# Side-chain replacements in a nanobody against an Imm33 domain protein

The site on this Burkholderiales immunity protein, an Imm33 domain-containing protein, posed a problem of mixed chemistry. Aromatic and aliphatic side chains lay among charged groups and exposed backbone, so a binder had to cover nonpolar surface without stranding polar atoms. All structures and binding effects here were model predictions, and experiments might show otherwise.

Target sequence: MTSLTCVATEVITTRQKPVGYAYRTAPATPTDSGWRFLSGSESEKYMNQPTHYITCVLADFALEHPDVVPLLDHPAGSAFERADASEAFEAVPLE

Starting nanobody (VHH): QVQLQESGGGLVQAGGSLRLSCAASGTDFIFLYMGWYRQAPGKEREFVATIDINGTTYYADSVKGRFTISRDNAKNTVYLQMNSLKPEDTAVYYCAVEAPRARRPRELDNYWGQGTQVTVSS

Here is the predicted structure of the unmutated complex.
Amino acid sequence: MTSLTCVATEVITTRQKPVGYAYRTAPATPTDSGWRFLSGSESEKYMNQPTHYITCVLADFALEHPDVVPLLDHPAGSAFERADASEAFEAVPLE
Amino acid sequence: QVQLQESGGGLVQAGGSLRLSCAASGTDFIFLYMGWYRQAPGKEREFVATIDINGTTYYADSVKGRFTISRDNAKNTVYLQMNSLKPEDTAVYYCAVEAPRARRPRELDNYWGQGTQVTVSS
């Protein structure tokens, strides 16, 4: 079974910021889970730099960020946010 | 508003080549993924190839070694070079892109072109 992937911004993977915004979109590749993880504080200028995106193995990412585990069973079109790591994620519309 | 304009489709003999292009306009985004999907009559749409924001490429097994995807971020354009074409490659080819999404949701995170027909005669 091929491991599914996700994409996270480098502030999460490299600077160890917690996830504050997560959404699931249509898979871009056959192994893509569709999950995208952000701190929630990324500026548009930050988001427009290729080196700011890291492809991760979803299972490994979930081990390092266990707060996202309850989100992972939600279908494409789902999004979640929280103001900080001490709060639970709340579902939000992708629109 | 993001608009996708596909070009390069047409009729070609088996063994021939075509180059598809898809240009995105109406945005400053560099897309996380740009890619190609295809749909033959009576079949489900299937993945063909995708290229990520860092230039990493992904291919369906059926096209590996024959198709090459590339992108030009300055032009917000993705290309599909299709070589050694077979009748089985006959389909409508769709360009698809994924925009990066900030904390506040944007209008859409995925955009699709209208499709361009590729027909490979035997």
């Amino acid at each position: 079974m091929t491991s599914l992937t996700c994409v996270a911004t480098e502030v999460i993977t490299t600077r160890q910021k917690p996830v504050g915004y997560a959404y699931r979109t249509a898979p871009a590749t056959p192994t893509d889970s569709g999950w995208r993880f952000l701190s929630g504080s990324e500026s548009e200028k930050y988001m427009n730099q290729p080196t700011h995106y890291i492809t991760c193995v979803l299972a490994d990412f979930a081990l390092e960020h266990p707060d996202v585990v309850p989100l992972l069973d939600h279908p494409a079109g789902s999004a979640f946010e929280r103001a900080d790591a001490s709060e639970a994620f709340e579902a939000v519309p992708l629109e | 508003q993001v608009q996708l304009q596909e070009s390069g489709g047409g009729l070609v003999q088996a063994g021939g080549s075509l180059r598809l292009s898809c240009a995105a306009s109406g945005t400053d985004f560099i897309f996380l993924y740009m890619g190609w999907y295809r749909q033959a009559p009576g079949k489900e749409r299937e993945f063909v190839a995708t290229i990520d924001i860092n230039g990493t490429t992904y291919y369906a097994d059926s096209v590996k070694g024959r198709f090459t995807i590339s992108r030009d971020n300055a032009k917000n354009t993705v290309y599909l070079q299709m070589n050694s074409l077979k009748p089985e490659d006959t389909a409508v080819y769709y360009c698809a892109v994924e925009a990066p999404r900030a904390r506040r949701p944007r209008e859409l995170d995925n955009y699709w072109g209208q499709g361009t027909q590729v027909t490979v005669s035997s």

Numbering ran sequentially along each chain, not by an antibody scheme. Residues are the binder's unless labeled as the target's. Each design was built on the reference, the best design up to that point.

## 1. Position 54

The first replacement was N to L at position 54, in CDR2, where asparagine grazed target P50, T51 and Y53. The modeled complex suggested looser binding than in the reference. Leucine packed against target P50, but R103 lost its packing on target Y21. A purely nonpolar group may have suited this edge poorly.

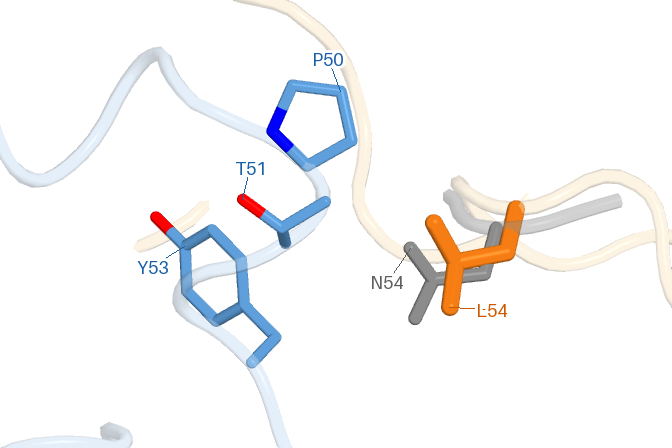
N to L at position 54 beside target P50, T51 and Y53, with the old side chain gray, the new one orange and target residues blue. These views use one predicted model apiece and draw its polar contacts as dashes; the text counts only contacts that most of the models share.

## 2. Positions 33, 103 and 110

This design combined Y to R at position 33, R to S at 103 and N to E at 110. Y33 had packed on target V7 and A28, and N110 had hydrogen-bonded to target T25. R103 had engaged target Y21, G40 and the R82 backbone, and formed a salt bridge with target E81. Predicted recognition was far poorer. No reliable pose emerged, leaving the cause unresolved.

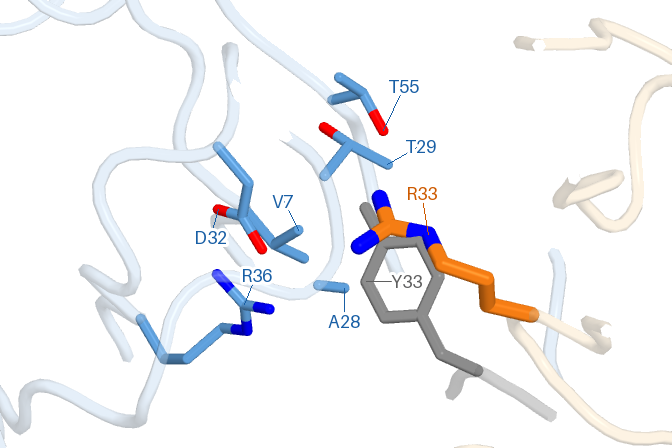
Y to R at position 33, with target V7, A28, D32 and R36.

## 3. Position 102

The replacement was A to V at position 102, in CDR3, where alanine lightly touched target Y21, L38 and M47. It had an essentially neutral influence on predicted binding. Valine packed on target M47 while Y33 lost contact with target V7, possibly an even trade.

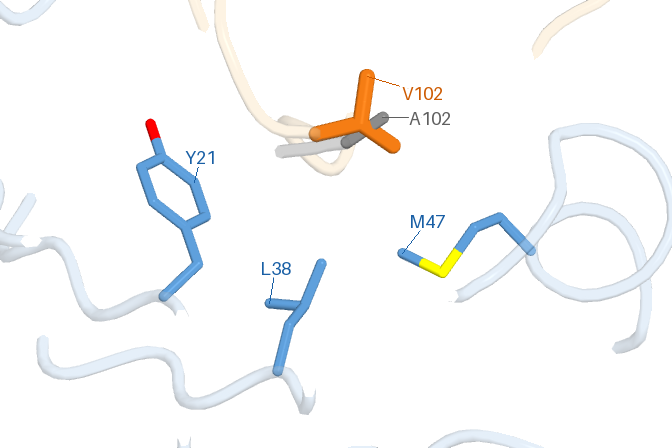
A to V at position 102, with target Y21, L38 and M47.

## 4. Position 104

R to N at position 104 replaced a CDR3 arginine with no stable target contact. The result was a tighter predicted binder and became the reference. Asparagine made no stable contact either, so the contacts did not explain the gain.

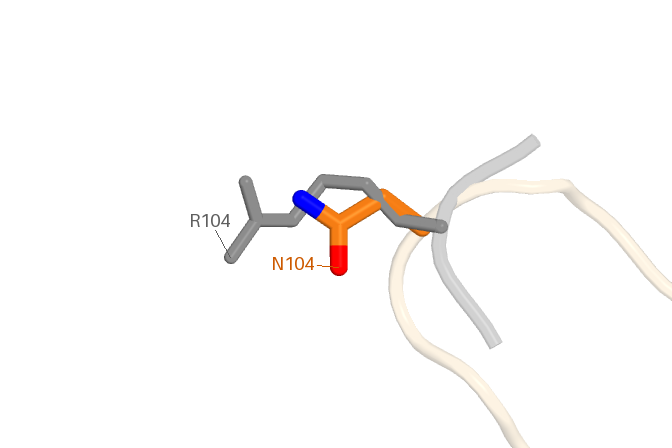
R to N at position 104, with no target residue close enough to draw.

## 5. Positions 30, 54 and 103

The replacements were I to Q at position 30, N to V at 54 and R to Q at 103. I30, in CDR1, had packed on target N48 and P50, N54 had grazed target P50 and Y53, and R103 had paired with target E81. The variant probably bound far less strongly. Without a dependable pose, no single replacement could be blamed.

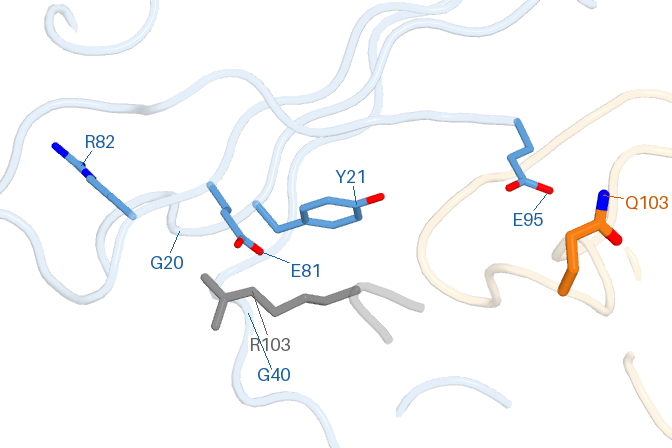
R to Q at position 103, laid onto the earlier pose, with target Y21, E81 and R82.

## 6. Position 103

R to G at position 103 removed the side chain that reached target Y21, E81 and the G20 and R82 backbone. Predicted engagement faded sharply. Glycine held no stable contact, and R101 lost its hold on target Y23 and L94. With no side chain here, the loop may have become too flexible to stay seated.

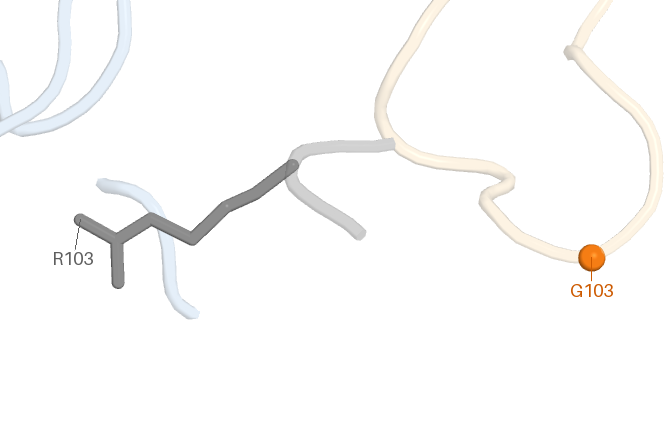
R to G at position 103, with the old binder laid onto the new pose and no target residue close enough to draw.

## 7. Position 105

P to I at position 105 replaced a CDR3 proline without lasting target contact. The model suggested tighter binding, and this design became the reference. Isoleucine packed on target E44 and M47, although P100 left target Y53. The branched hydrocarbon probably helped by covering methionine and the aliphatic part of glutamate.

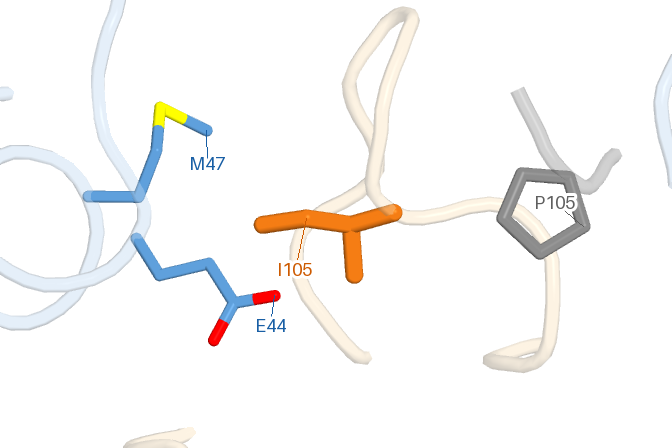
P to I at position 105 beside target E44 and M47, with the old binder laid onto the new pose.

## 8. Positions 30, 101 and 102

This design combined I to F at position 30, R to A at 101 and A to F at 102. I30 had rested on target N48 and P50, R101 on target Y23 and L94, and A102 had brushed target M47. Modeled recognition was much poorer. F30 kept the old contacts, A101 lost target L94, and F102 took over target E44 and M47 from I105. Either lost packing or crowding could have contributed.

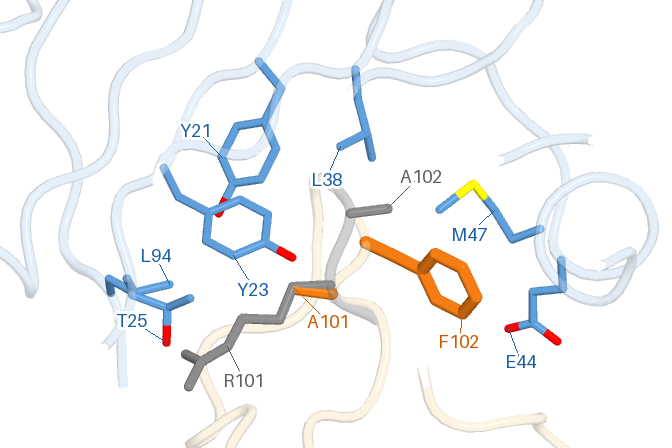
R to A at position 101 and A to F at 102, with target Y23, E44, M47 and L94.

## 9. Position 102

A to V at position 102 was repeated with N104 and I105 present, alanine still skimming target Y21, L38 and M47. This time it disfavored predicted binding. Valine gained target M47 and I105 lost it. Despite added contacts from L32 and N54, competition for one methionine seemed costly, which would explain why valine had been tolerated earlier.

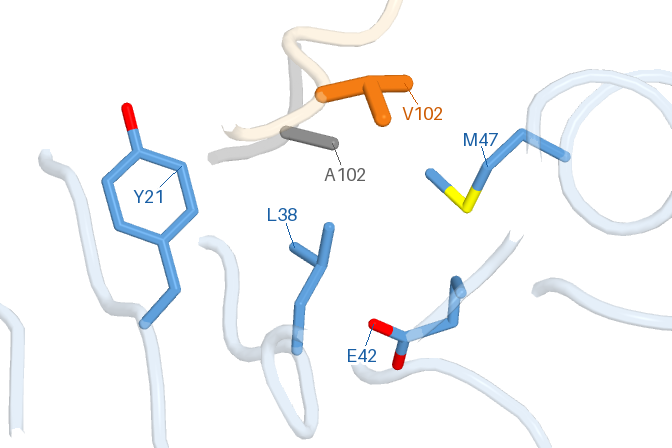
A to V at position 102, with target Y21, L38, E42 and M47.

## 10. Positions 33, 101 and 103

The replacements were Y to F at position 33 and R to S at both 101 and 103. Y33 had packed on target V7 and A28, and the arginines had engaged target Y21, Y23, E81 and L94. The result was a far looser predicted binder. F33 preserved its packing, but both serines only grazed target E95, and I105 left target M47. Weakened CDR3 packing was a plausible cause, although R106 picked up the salt bridge to target E81.

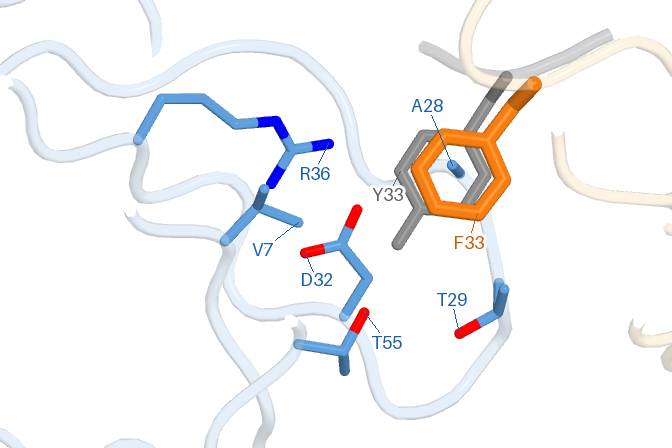
Y to F at position 33, with target V7, A28 and T29.

## 11. Position 108

L to H at position 108 replaced a CDR3 leucine with no persistent target contact. The variant probably bound about as strongly as the reference and was not retained. Histidine also found no partner, and extra packing by L32 and P100 brought no evident benefit.

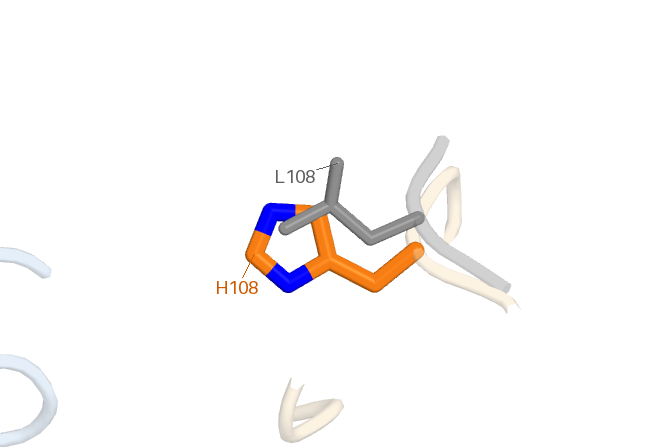
L to H at position 108, with no target residue close enough to draw.

## 12. Positions 30, 107 and 108

This design combined I to M at position 30, E to R at 107 and L to H at 108. Of the old residues, only I30 had steadily touched the target, at its N48 and P50. Predicted engagement intensified, and all three replacements entered the reference. M30 kept those contacts, R107 made none, and H108 now packed on and hydrogen-bonded to target E95. N54 also gained a hydrogen bond to the target P50 backbone. Since histidine alone had been neutral, any benefit from it apparently depended on its companions.

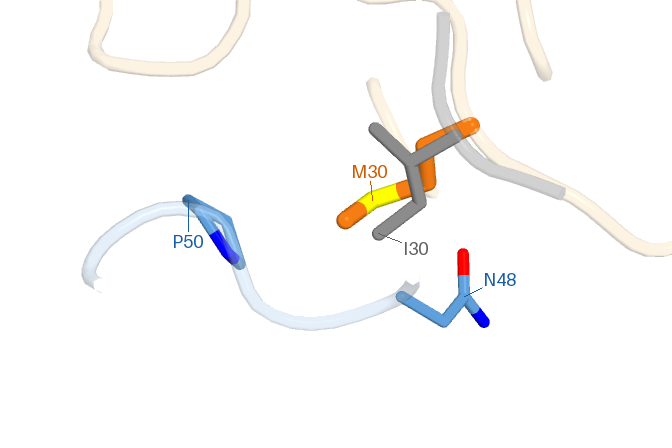
I to M at position 30, with target N48 and P50.

## 13. Position 103

R to A at position 103 shortened a side chain that packed on target Y21 and G40, paired with target E81 and hydrogen-bonded to target backbone. The model suggested little change in binding, and arginine was kept. Alanine preserved only the packing, so the polar contacts appeared dispensable here. Its methyl group may have supplied packing and restraint that glycine lacked, or I105 and H108 may by then have steadied the loop.

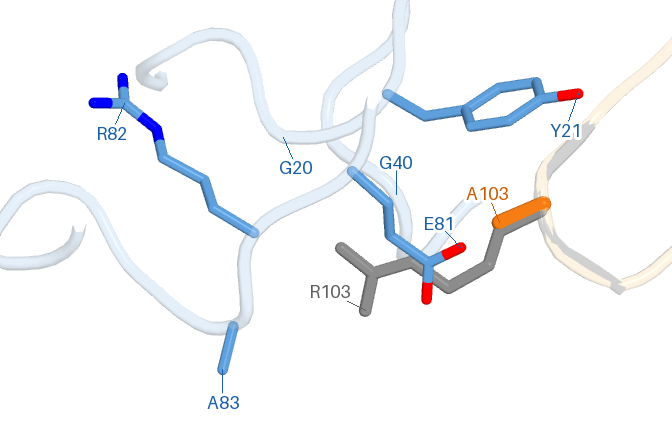
R to A at position 103, with target Y21, G40, E81 and R82.

## 14. Positions 53, 54 and 106

The replacements were I to F at position 53, N to Y at 54 and R to N at 106. I53 had packed on target P50 and Y53, N54 had hydrogen-bonded to their backbone, and R106 had brushed target E95. Predicted recognition was far poorer. Y54 kept the hydrogen bonds and N106 the light contact, but F53 lost target Y53, and L32 lost target V7 and R36. Adjacent rings may have crowded CDR1, though neither was tested alone.

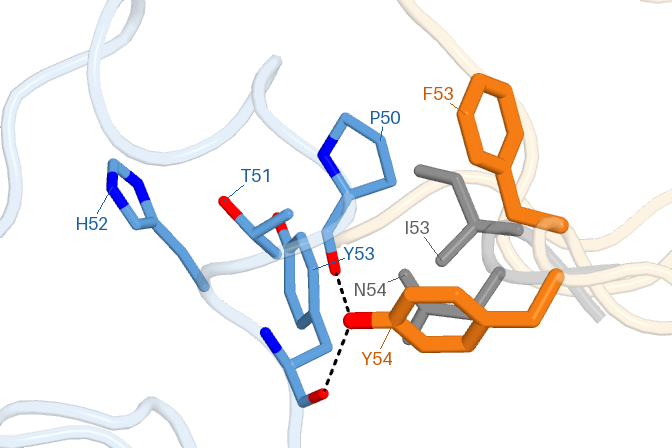
N to Y at position 54 and I to F at 53, with target P50, T51 and Y53.

## 15. Position 101

R to K at position 101 altered a residue that packed on and hydrogen-bonded to target Y23 and L94. The influence on predicted binding was about neutral. Lysine kept the packing and the backbone bond to target Y23, probably enough to compensate as the bond to target L94 and that from H108 to target E95 disappeared.

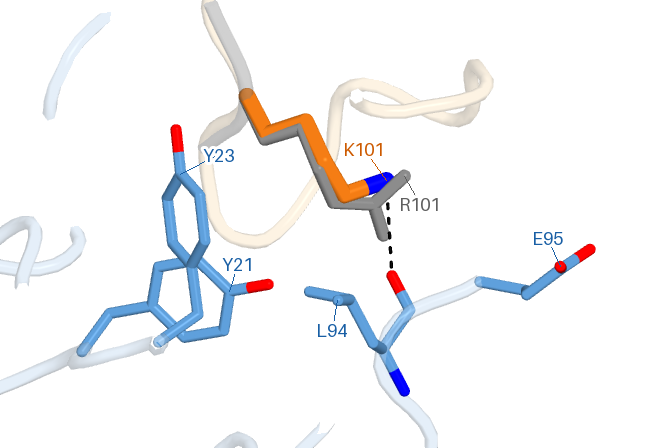
R to K at position 101, with target Y23, L94 and E95.

## 16. Position 108

H to L at position 108 reverted the residue paired with target E95. The result was a much looser predicted binder. Leucine merely grazed target Y23, and R101, A102 and R103 all lost contacts. Because the previous design had tolerated losing the hydrogen bond, histidine's packing or its support of the loop probably mattered more in this background.

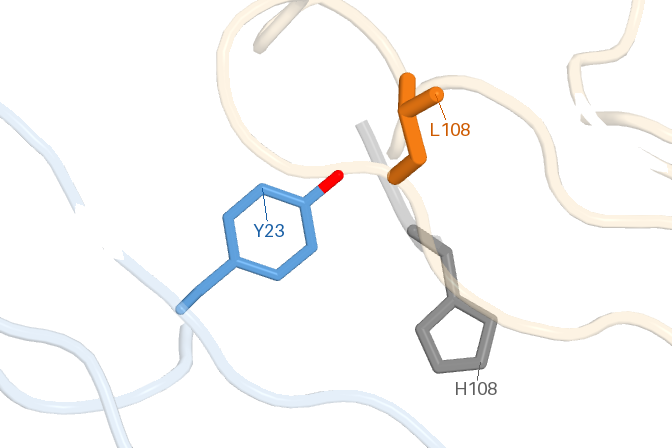
H to L at position 108 near target Y23, with the old binder laid onto the new pose.

## 17. Position 101

R to M at position 101 removed the charge from the residue lying on target Y23 and L94. The variant probably bound about as strongly and was not retained. Methionine kept that packing and reached target E95, while A102 and I105 left target M47 and H108 lost its hydrogen bond. Length appeared to matter more than charge here.

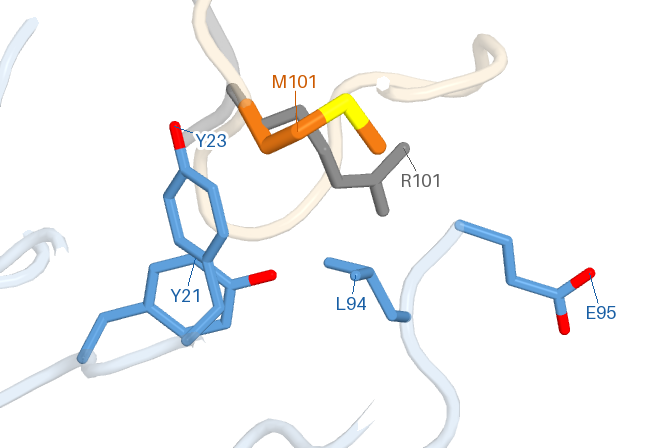
R to M at position 101, with target Y23, L94 and E95.

## What the predictions favored

Design 12 was the best overall, with a confidently modeled interface and far better predicted binding than the start. It carried M30, N104, I105, R107 and H108.

Final sequence: QVQLQESGGGLVQAGGSLRLSCAASGTDFMFLYMGWYRQAPGKEREFVATIDINGTTYYADSVKGRFTISRDNAKNTVYLQMNSLKPEDTAVYYCAVEAPRARNIRRHDNYWGQGTQVTVSS

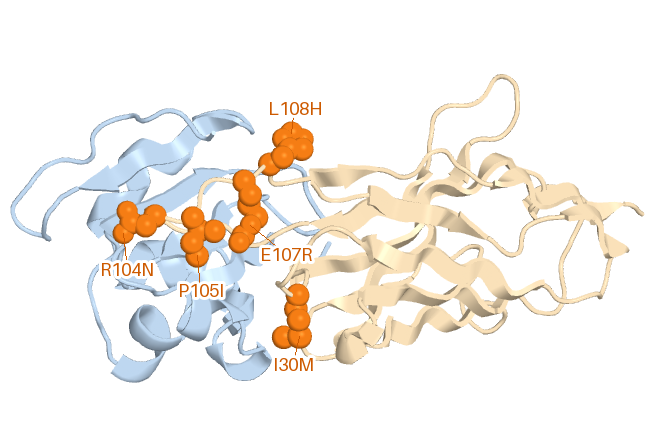
The final complex, with the target pale blue, the binder pale orange and side chains differing from the start as orange spheres.

CDR3 carried much of the modeled interface. The predictions favored a long side chain at 101 over target Y23 and L94, arginine or alanine at 103 against target Y21, and isoleucine at 105 on target E44 and M47 beside a small residue at 102. They also favored histidine at 108 against target E95 when M30 and R107 were present, and asparagine at 104 for unexplained reasons.

Elsewhere, M30, I53 and N54 covered the region around target P50, Y33 packed on target A28 and T29, and N110 hydrogen-bonded to target T25. E98 formed a salt bridge with target R36 that was never tested directly.

The predictions disfavored glycine at 103, leucine at 54, added bulk at 102 alongside I105, and a return to leucine at 108. Very short side chains at 101 and paired aromatics at 53 and 54 were also suspect, though only from combined replacements.